# Changing a minibinder against a Skermanella cell wall hydrolase

The target was a cell wall hydrolase from Skermanella, or possibly one domain of it.

Target sequence: MTRRRLVPIPSPAASPATRPVQDRPDDGTVDTFARTLWGEARTETLRGIEALAAVVMNRAALEPGVAIADICRRFPCWSADNPERFRLSVVQPSVPAGSGRASSDALLFATCLRIARRAAAGLLDDPTGGATLYHDGGVLPDWAARLAPTAEIGDRLFYAAAEPAGGESGSGVPS

Starting binder sequence: MKEALEQRIREYGFEITKSSDDYLQVKGKNGSIFIDGYEIWYDWNDDDEIRESDYDILNATEEQALAILDEFLEELAR

In silico complex, binder last:
Amino acid sequence: MTRRRLVPIPSPAASPATRPVQDRPDDGTVDTFARTLWGEARTETLRGIEALAAVVMNRAALEPGVAIADICRRFPCWSADNPERFRLSVVQPSVPAGSGRASSDALLFATCLRIARRAAAGLLDDPTGGATLYHDGGVLPDWAARLAPTAEIGDRLFYAAAEPAGGESGSGVPS
Amino acid sequence: MKEALEQRIREYGFEITKSSDDYLQVKGKNGSIFIDGYEIWYDWNDDDEIRESDYDILNATEEQALAILDEFLEELAR
Repeated sequence: MTRRRLVPIPSPAASPATRPVQDRPDDGTVDTFARTLWGEARTETLRGIEALAAVVMNRAALEPGVAIADICRRFPCWSADNPERFRLSVVQPSVPAGSGRASSDALLFATCLRIARRAAAGLLDDPTGGATLYHDGGVLPDWAARLAPTAEIGDRLFYAAAEPAGGESGSGVPS
Repeated sequence: MKEALEQRIREYGFEITKSSDDYLQVKGKNGSIFIDGYEIWYDWNDDDEIRESDYDILNATEEQALAILDEFLEELAR
């Protein structure tokens, strides 16, 4: 069945085998952004990652003097309390060429890089309705109890609020 | 290279829906084509799955990039 067509994946001479993490022409902002998306992803859905990227860009728009990378570093995945924080520095967008065992981490991170590049260029359509906050659907933080969500994407609820008063449980962005 | 990709998109009868520096986006009925200075890739509108459906163009020749784009433009035209 070819209803969902996958274009054959080529092996150009310069493709995954030549992509060391630090040798790509992505700037450090895009790299930090992509690692943030990867670290915050609860599911491996394309639309969920796009929503996270839109939140980062919406928050950056509220603080135009703050670099996107600094906005990103406020997310929970970068916390010293995150026991998996070290993985953010080692994930790569590809496995060695010729491997039939591409890791889900590599595929996810490559997707995060593409989304981060698009978002940082101002070319990501915002699916969240201007959201700057989110939480997992299985919890209800105190700050969310008096707000109406602007979107529900994946397992998360999104909210357009200027700034929450306190931290949130789950995987949201503290302010 | 960007100018050649833009011309090919227009030759297929599509409009470029977003453009900046080395970025191009073409939206169609069933999906979208995205191009940046690193890759060309295709997303289907009704599909949320993360796929190995991207092509690295960082070191591609213009002819190679156009060949890849033609495959995606044919998919978009379906």

Nothing was measured in a lab: every structure and every outcome came from computational prediction.

## Trial 1: Lys18Asn and Asp47Tyr

With Lys18Asn and Asp47Tyr, the binder ranked worse than the starting design, which remained the running best. Lys18, in the binder's first strand, had formed a salt bridge with target Asp125 and a hydrogen bond to the backbone of target Leu123. The shorter, uncharged asparagine lost both, a plausible source of the setback. In a binder loop, Tyr47 kept the aspartate's contacts with target Arg4 and Arg47.

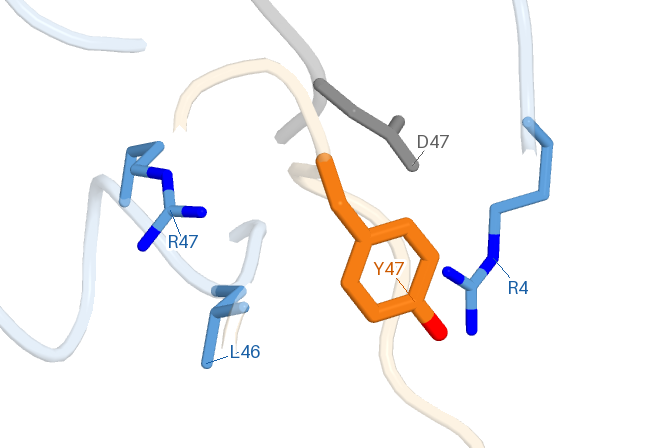
Asp47Tyr, with the old side chain gray, the new one orange, and target Arg4, Leu46 and Arg47 blue. Here and below, any dashes link polar atoms that lie close in one sampled model; a bond that most other predictions lack is treated as absent in the text.

## Trial 2: Asp48Glu and Phe72Leu

Asp48Glu with Phe72Leu was a predicted loss. The longer glutamate in the binder's loop still lay against target Thr45 and Arg47, but lost the aspartate's side-chain hydrogen bonds to the backbone of target Leu46 and Arg47. In the binder's second helix, Leu72 gave up the phenylalanine's contact with target Val7. Either loss may have outweighed new packing elsewhere against target Leu6 and Ile9.

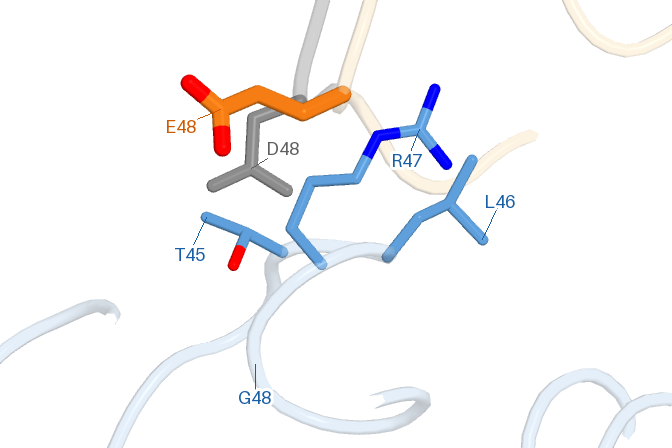
Asp48Glu beside target Thr45, Leu46 and Arg47.

## Trial 3: Glu39Val and Phe72Arg

The design carrying Glu39Val and Phe72Arg came out behind. Glu39, in the binder's fourth strand, had paired its charge with target Arg114 and Arg117; valine could only rest against Arg114. Binder Arg72 lost the contact with target Val7, and the binder shifted. Removing an acid and adding a base probably suited this arginine-rich target poorly.

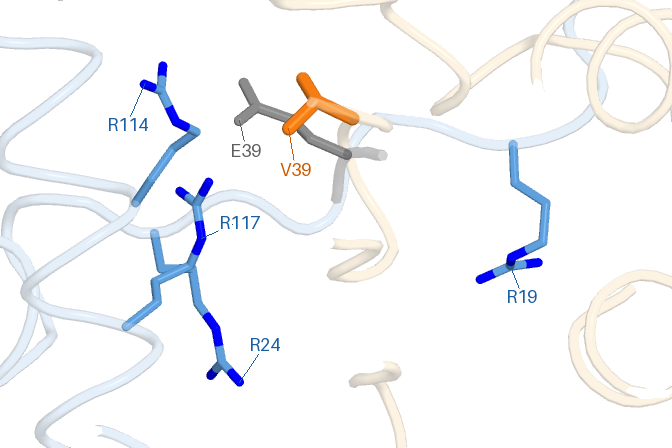
Glu39Val among target Arg19, Arg24, Arg114 and Arg117.

## Trial 4: Asp22Tyr and Asp47Arg

Together, Asp22Tyr and Asp47Arg were predicted to be neutral and were not kept. Both lay in binder loops. Tyr22 reached target Asp23 and Arg24, where the aspartate had no lasting partner, while binder Arg47 stopped touching target Arg4. The binder moved, and its Lys18 lost the hydrogen bond to target Leu123, so gains and losses may have cancelled.

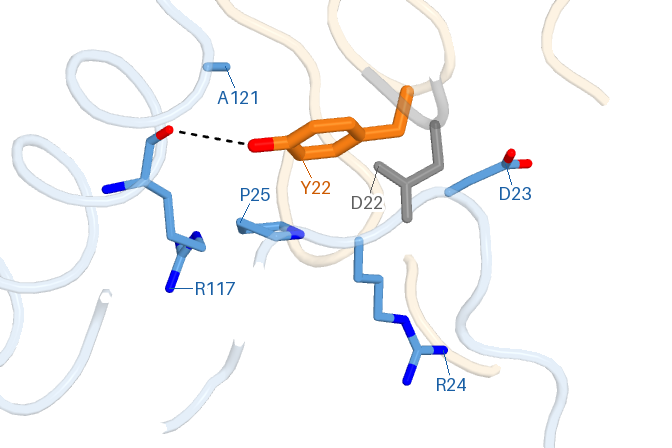
Asp22Tyr near target Asp23, Arg24 and Pro25.

## Trial 5: Ser20Phe and Tyr23Arg

Ser20Phe plus Tyr23Arg ranked far worse. In the binder's first two strands, Ser20 had grazed target Ala121 and Leu123, and Tyr23 had lain against target Arg118 and Leu123. The variant could not be placed reliably, so its contacts were unknown. Charge repulsion from target Arg118 or crowding by the phenylalanine could have been responsible.

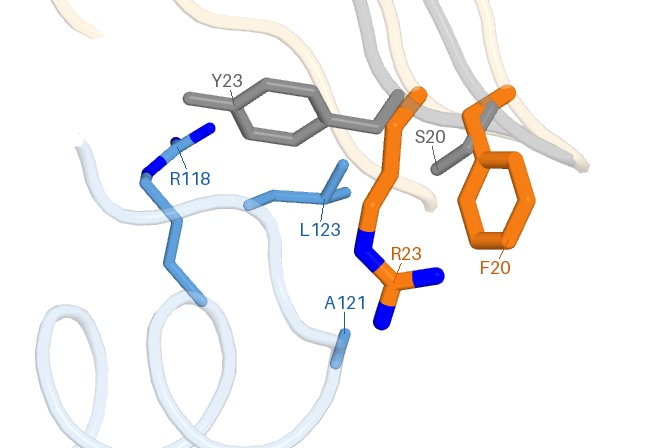
Tyr23Arg and Ser20Phe with target Arg118, Ala121 and Leu123.

## Trial 6: Asp47Lys and Ile50Pro

The loop changes Asp47Lys and Ile50Pro brought a large predicted loss and left the binder's position uncertain. Binder Ile50 had nestled among target Glu44, Thr45, Leu46, Leu107 and Thr111. Proline, which reaches less far and constrains the backbone, may have spoiled that fit. The lysine also put a positive charge where binder Asp47 had touched target Arg4.

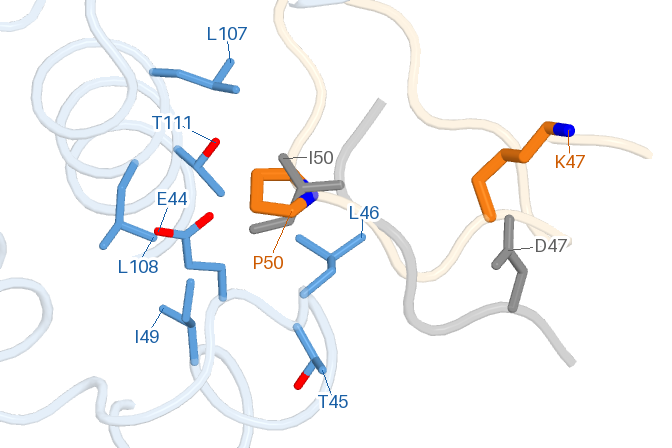
Ile50Pro and Asp47Lys with target Glu44, Thr45, Leu46, Leu107 and Thr111.

## Trial 7: Asp46Gln and Glu52Phe

Combining Asp46Gln and Glu52Phe was predicted to be strongly deleterious. In the binder, loop residue Asp46 had formed a salt bridge with target Arg4, and Glu52, in the fifth strand, had touched target Leu107. Phenylalanine might seem a good partner for leucine, but no dependable complex emerged, perhaps because both changes removed negative charge facing a basic target.

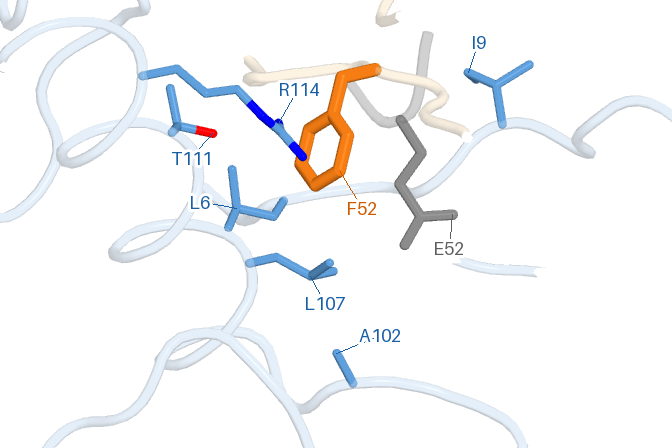
Glu52Phe near target Leu107, Thr111 and Arg114.

## Trial 8: Glu39Asp and Asp43Asn

Glu39Asp with Asp43Asn came out ahead, and both fourth-strand changes entered the running best. Though shorter, binder Asp39 retained the salt bridges to target Arg114 and Arg117. Binder Asp43 had sat near the like charge of target Glu50; asparagine removed that likely repulsion and settled against target Leu46.

As the binder shifted, its Tyr23, Ile50 and Glu52 gained hydrogen bonds to target Arg118, Glu44 and Thr111, respectively, while backbone hydrogen bonds with target Arg47 were lost. Neither change was tested alone, so the credit belonged to the pair.

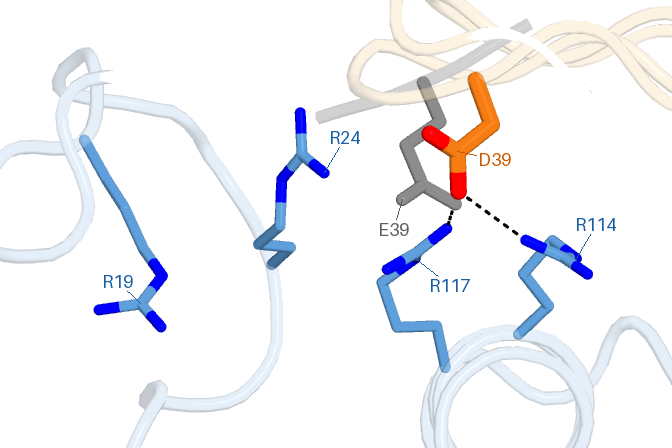
Glu39Asp with target Arg19, Arg24, Arg114 and Arg117.

## Trial 9: Tyr23Ile and Asn59Met

With Tyr23Ile and Asn59Met added, the design ranked far worse than the new running best and had no trustworthy placement. Binder Tyr23 had leaned on target Arg118 and Leu123 and hydrogen-bonded to the arginine, and isoleucine lacks both its ring and its hydroxyl. Binder loop residue Asn59 had only brushed target Pro12 and Ser15, making the tyrosine's removal the likelier, though unproven, cause.

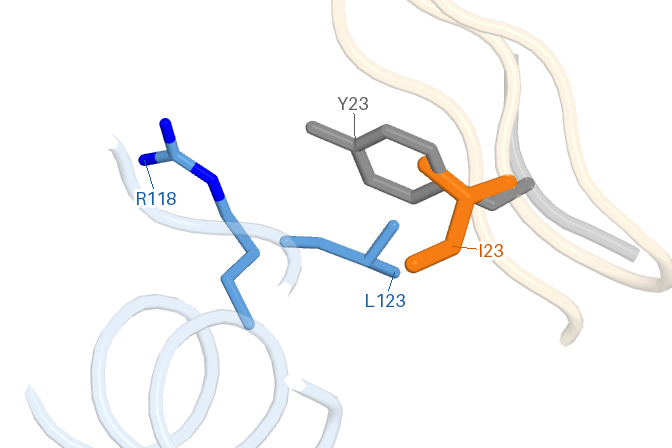
Tyr23Ile, overlaid on the earlier design's pose, beside target Arg118 and Leu123.

## Trial 10: Tyr23Gly and Asn43Arg

Tyr23Gly and Asn43Arg together fell far behind, with the arrangement of the complex left unresolved. Glycine removed the side chain that had met target Arg118 and Leu123, and it tends to destabilize strands. Arginine brought bulk and charge where binder Asn43 had touched the hydrophobic target Leu46. Either could have hurt.

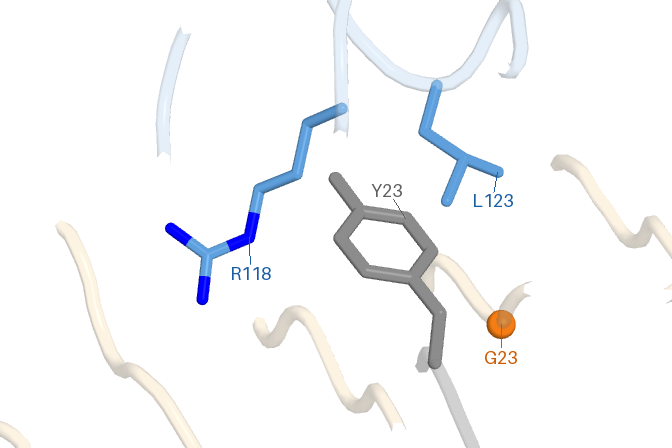
Tyr23Gly next to target Arg118 and Leu123.

## Trial 11: Glu49Lys and Gln64Tyr

Glu49Lys paired with Gln64Tyr gave a large predicted loss. Binder loop residue Glu49 had hydrogen-bonded to target Thr2, while Gln64, in the binder's second helix, had scarcely reached target Pro12. The variant found no convincing orientation, and these modest contacts did not explain so steep a drop.

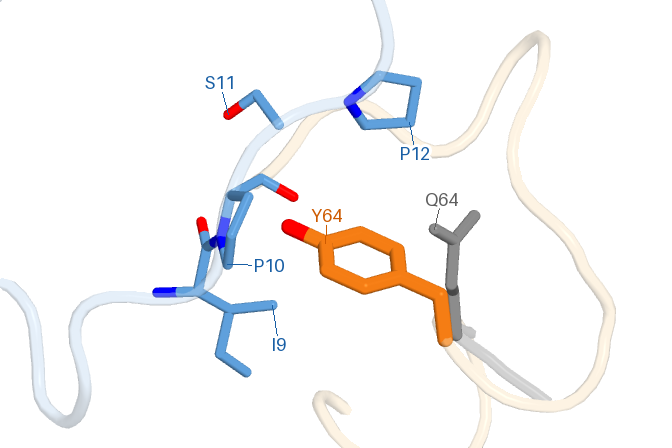
Gln64Tyr, superimposed on the earlier design's pose, near target Ile9, Pro10, Ser11 and Pro12.

## Trial 12: Ile50Trp and Glu71Ser

Introducing Ile50Trp and Glu71Ser was predicted to be deleterious. Binder Trp50 spread over target Thr2, Arg3, Leu46, Leu107, Leu108 and Thr111, but lost the isoleucine's contacts with target Glu44 and Thr45, including a backbone hydrogen bond. The binder moved, and its helix position 71 traded a glancing contact with target Leu6 for packing against Pro10. Broader contact apparently did not make up for the original loop fit.

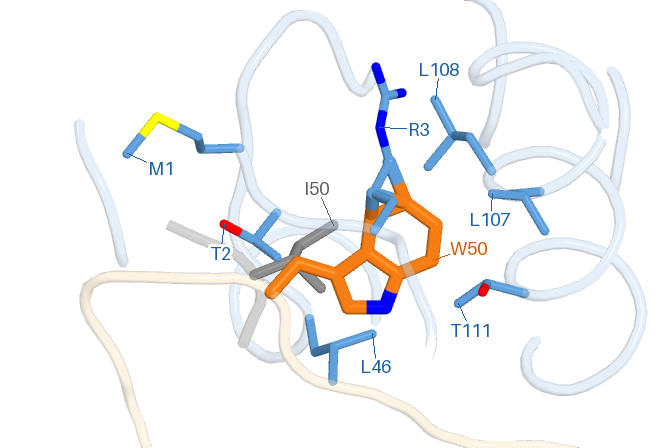
Ile50Trp among target Thr2, Arg3, Leu46, Leu107, Leu108 and Thr111.

## Trial 13: Lys18Arg and Glu49Ser

The variant with Lys18Arg and Glu49Ser ranked far worse and could not be positioned with confidence. Arginine kept the charge of binder Lys18, but its broader tip may not have fitted between target Asp125 and the Leu123 backbone. Serine may also have been too short to preserve binder Glu49's hydrogen bond to target Thr2.

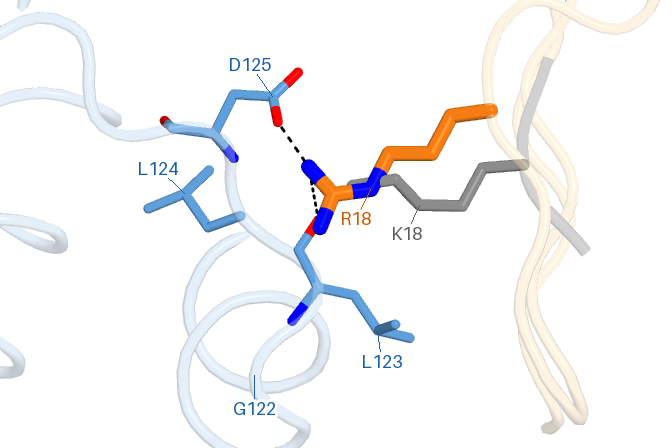
Lys18Arg alongside target Gly122, Leu123, Leu124 and Asp125.

## Trial 14: Asp54Glu and Tyr55Ala

Asp54Glu with Tyr55Ala, neighbors in the fifth strand, came out far behind and yielded no reliable complex. Binder Asp54 had formed salt bridges with target Arg3 and Arg114, and binder Tyr55 had covered target Ile9 while hydrogen-bonding to the backbone of target Val7. Alanine could do neither of the tyrosine's jobs, a plausible cause, although the longer acid may also have fitted poorly.

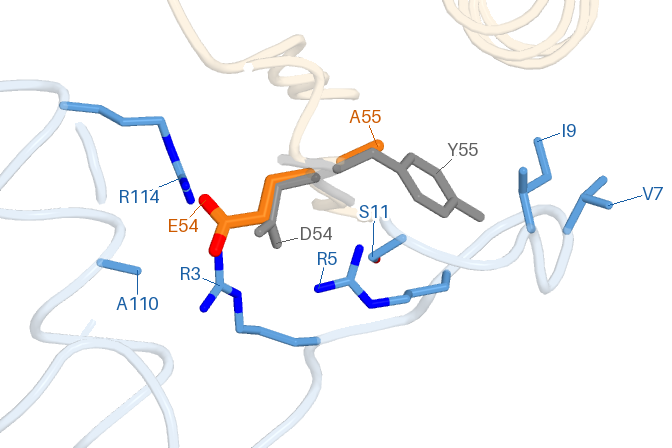
Asp54Glu and Tyr55Ala, overlaid on the earlier design's pose, with target Arg3, Val7, Ile9 and Arg114.

## Trial 15: Ile50Ala and Ser53Tyr

For Ile50Ala with Ser53Tyr, the predicted loss was large. Binder Ala50 still touched target Glu44 and Thr45, but lost target Leu46 and the backbone hydrogen bond to Glu44. In the binder's fifth strand, Tyr53 exchanged the serine's hydrogen bond to the target Arg4 backbone for contact with target Pro8. The binder shifted, and the missing hydrophobic packing and hydrogen bonds may all have contributed.

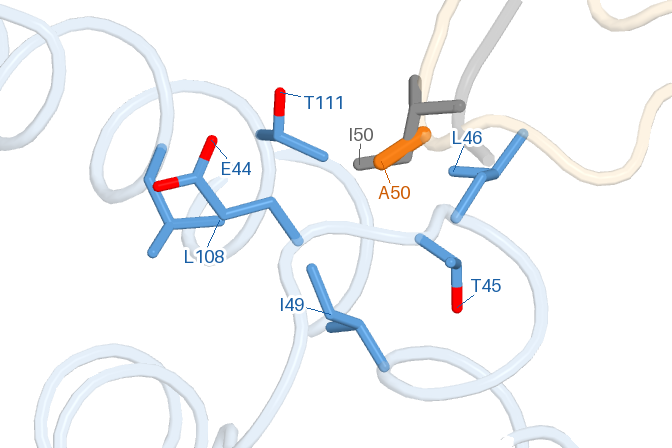
Ile50Ala facing target Glu44, Thr45 and Leu46.

## Trial 16: Asp54Ala and Gln64Glu

Asp54Ala and Gln64Glu produced a large predicted gain, and both joined the running best. Binder Ala54 gave up the salt bridges to target Arg3 and Arg114 and only skimmed target Ser15 and Arg114. In the binder's second helix, Glu64 had no consistent partner, and Glu75 lost a salt bridge to target Arg4.

These contacts did not explain the gain. The binder shifted, so the small alanine may have allowed a better overall fit, but the two changes' effects could not be separated.

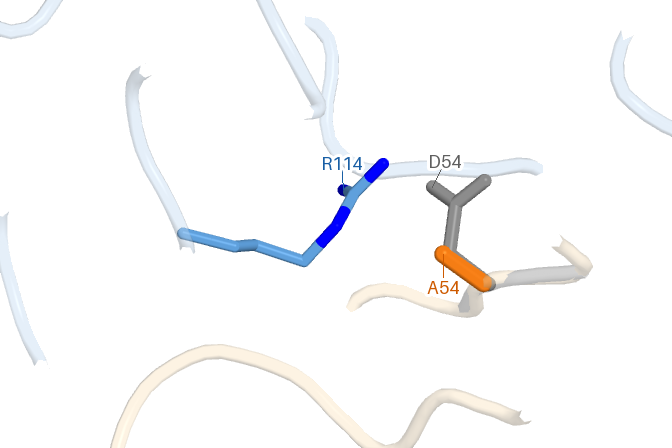
Asp54Ala beside target Arg114, with the old binder overlaid on the new pose.

## Trial 17: Asp22Tyr and Leu58Arg

With the loop changes Asp22Tyr and Leu58Arg, the design ranked about level, and neither was kept. Binder Tyr22 gained contact with target Gln22, while binder Arg58, like the leucine, hardly met target Arg19. As the binder moved, its Lys18 came against target Leu123, but its Tyr38 left target Arg24 and its Ile50 left target Glu44, apparently an even exchange.

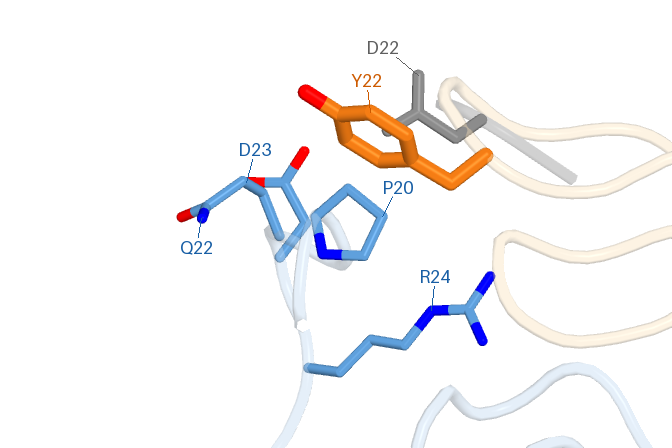
Asp22Tyr with target Pro20, Gln22, Asp23 and Arg24.

## What the predictions favor

The best design came from trial 16 and ranked far better than the start, carrying Glu39Asp, Asp43Asn, Asp54Ala and Gln64Glu.

Final binder sequence: MKEALEQRIREYGFEITKSSDDYLQVKGKNGSIFIDGYDIWYNWNDDDEIRESAYDILNATEEEALAILDEFLEELAR

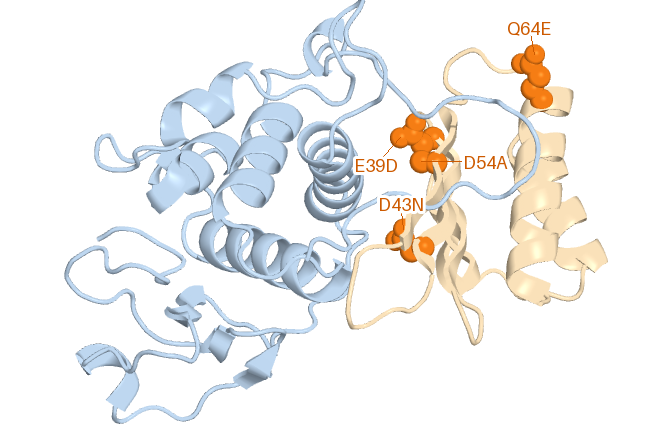
The final complex, with the target pale blue, the binder pale orange, and side chains that differ from the start as orange spheres.

The predictions favor a binder that meets the target's helical arginines with acids and aromatic rings. Binder Asp36, Asp39 and Glu52 supplied salt bridges to target Arg114 or Arg117, while binder Tyr23, Phe34, Tyr38 and Trp41 lay against the patch formed by those two and Arg118. Positions 34, 36, 38 and 41 were never varied, so their roles rest on modelled contacts alone.

Elsewhere, the favored binder has lysine at 18 for target Leu123 and Asp125, and a medium-sized hydrophobic isoleucine at 50 for target Glu44, Thr45 and Leu46. It also has neutral asparagine at 43 and small alanine at 54, and it retains Glu49 and Tyr55.

The predictions argue against removing the rings at binder positions 23, 55 or 72, stripping the acids at 39 or 52, or making residue 50 smaller, bulkier or proline. Since every change came in a pair, these preferences are inferences. Adding contacts for their own sake is not favored either: larger side chains found new partners without improving the ranking, and the largest predicted gain came with salt bridges removed.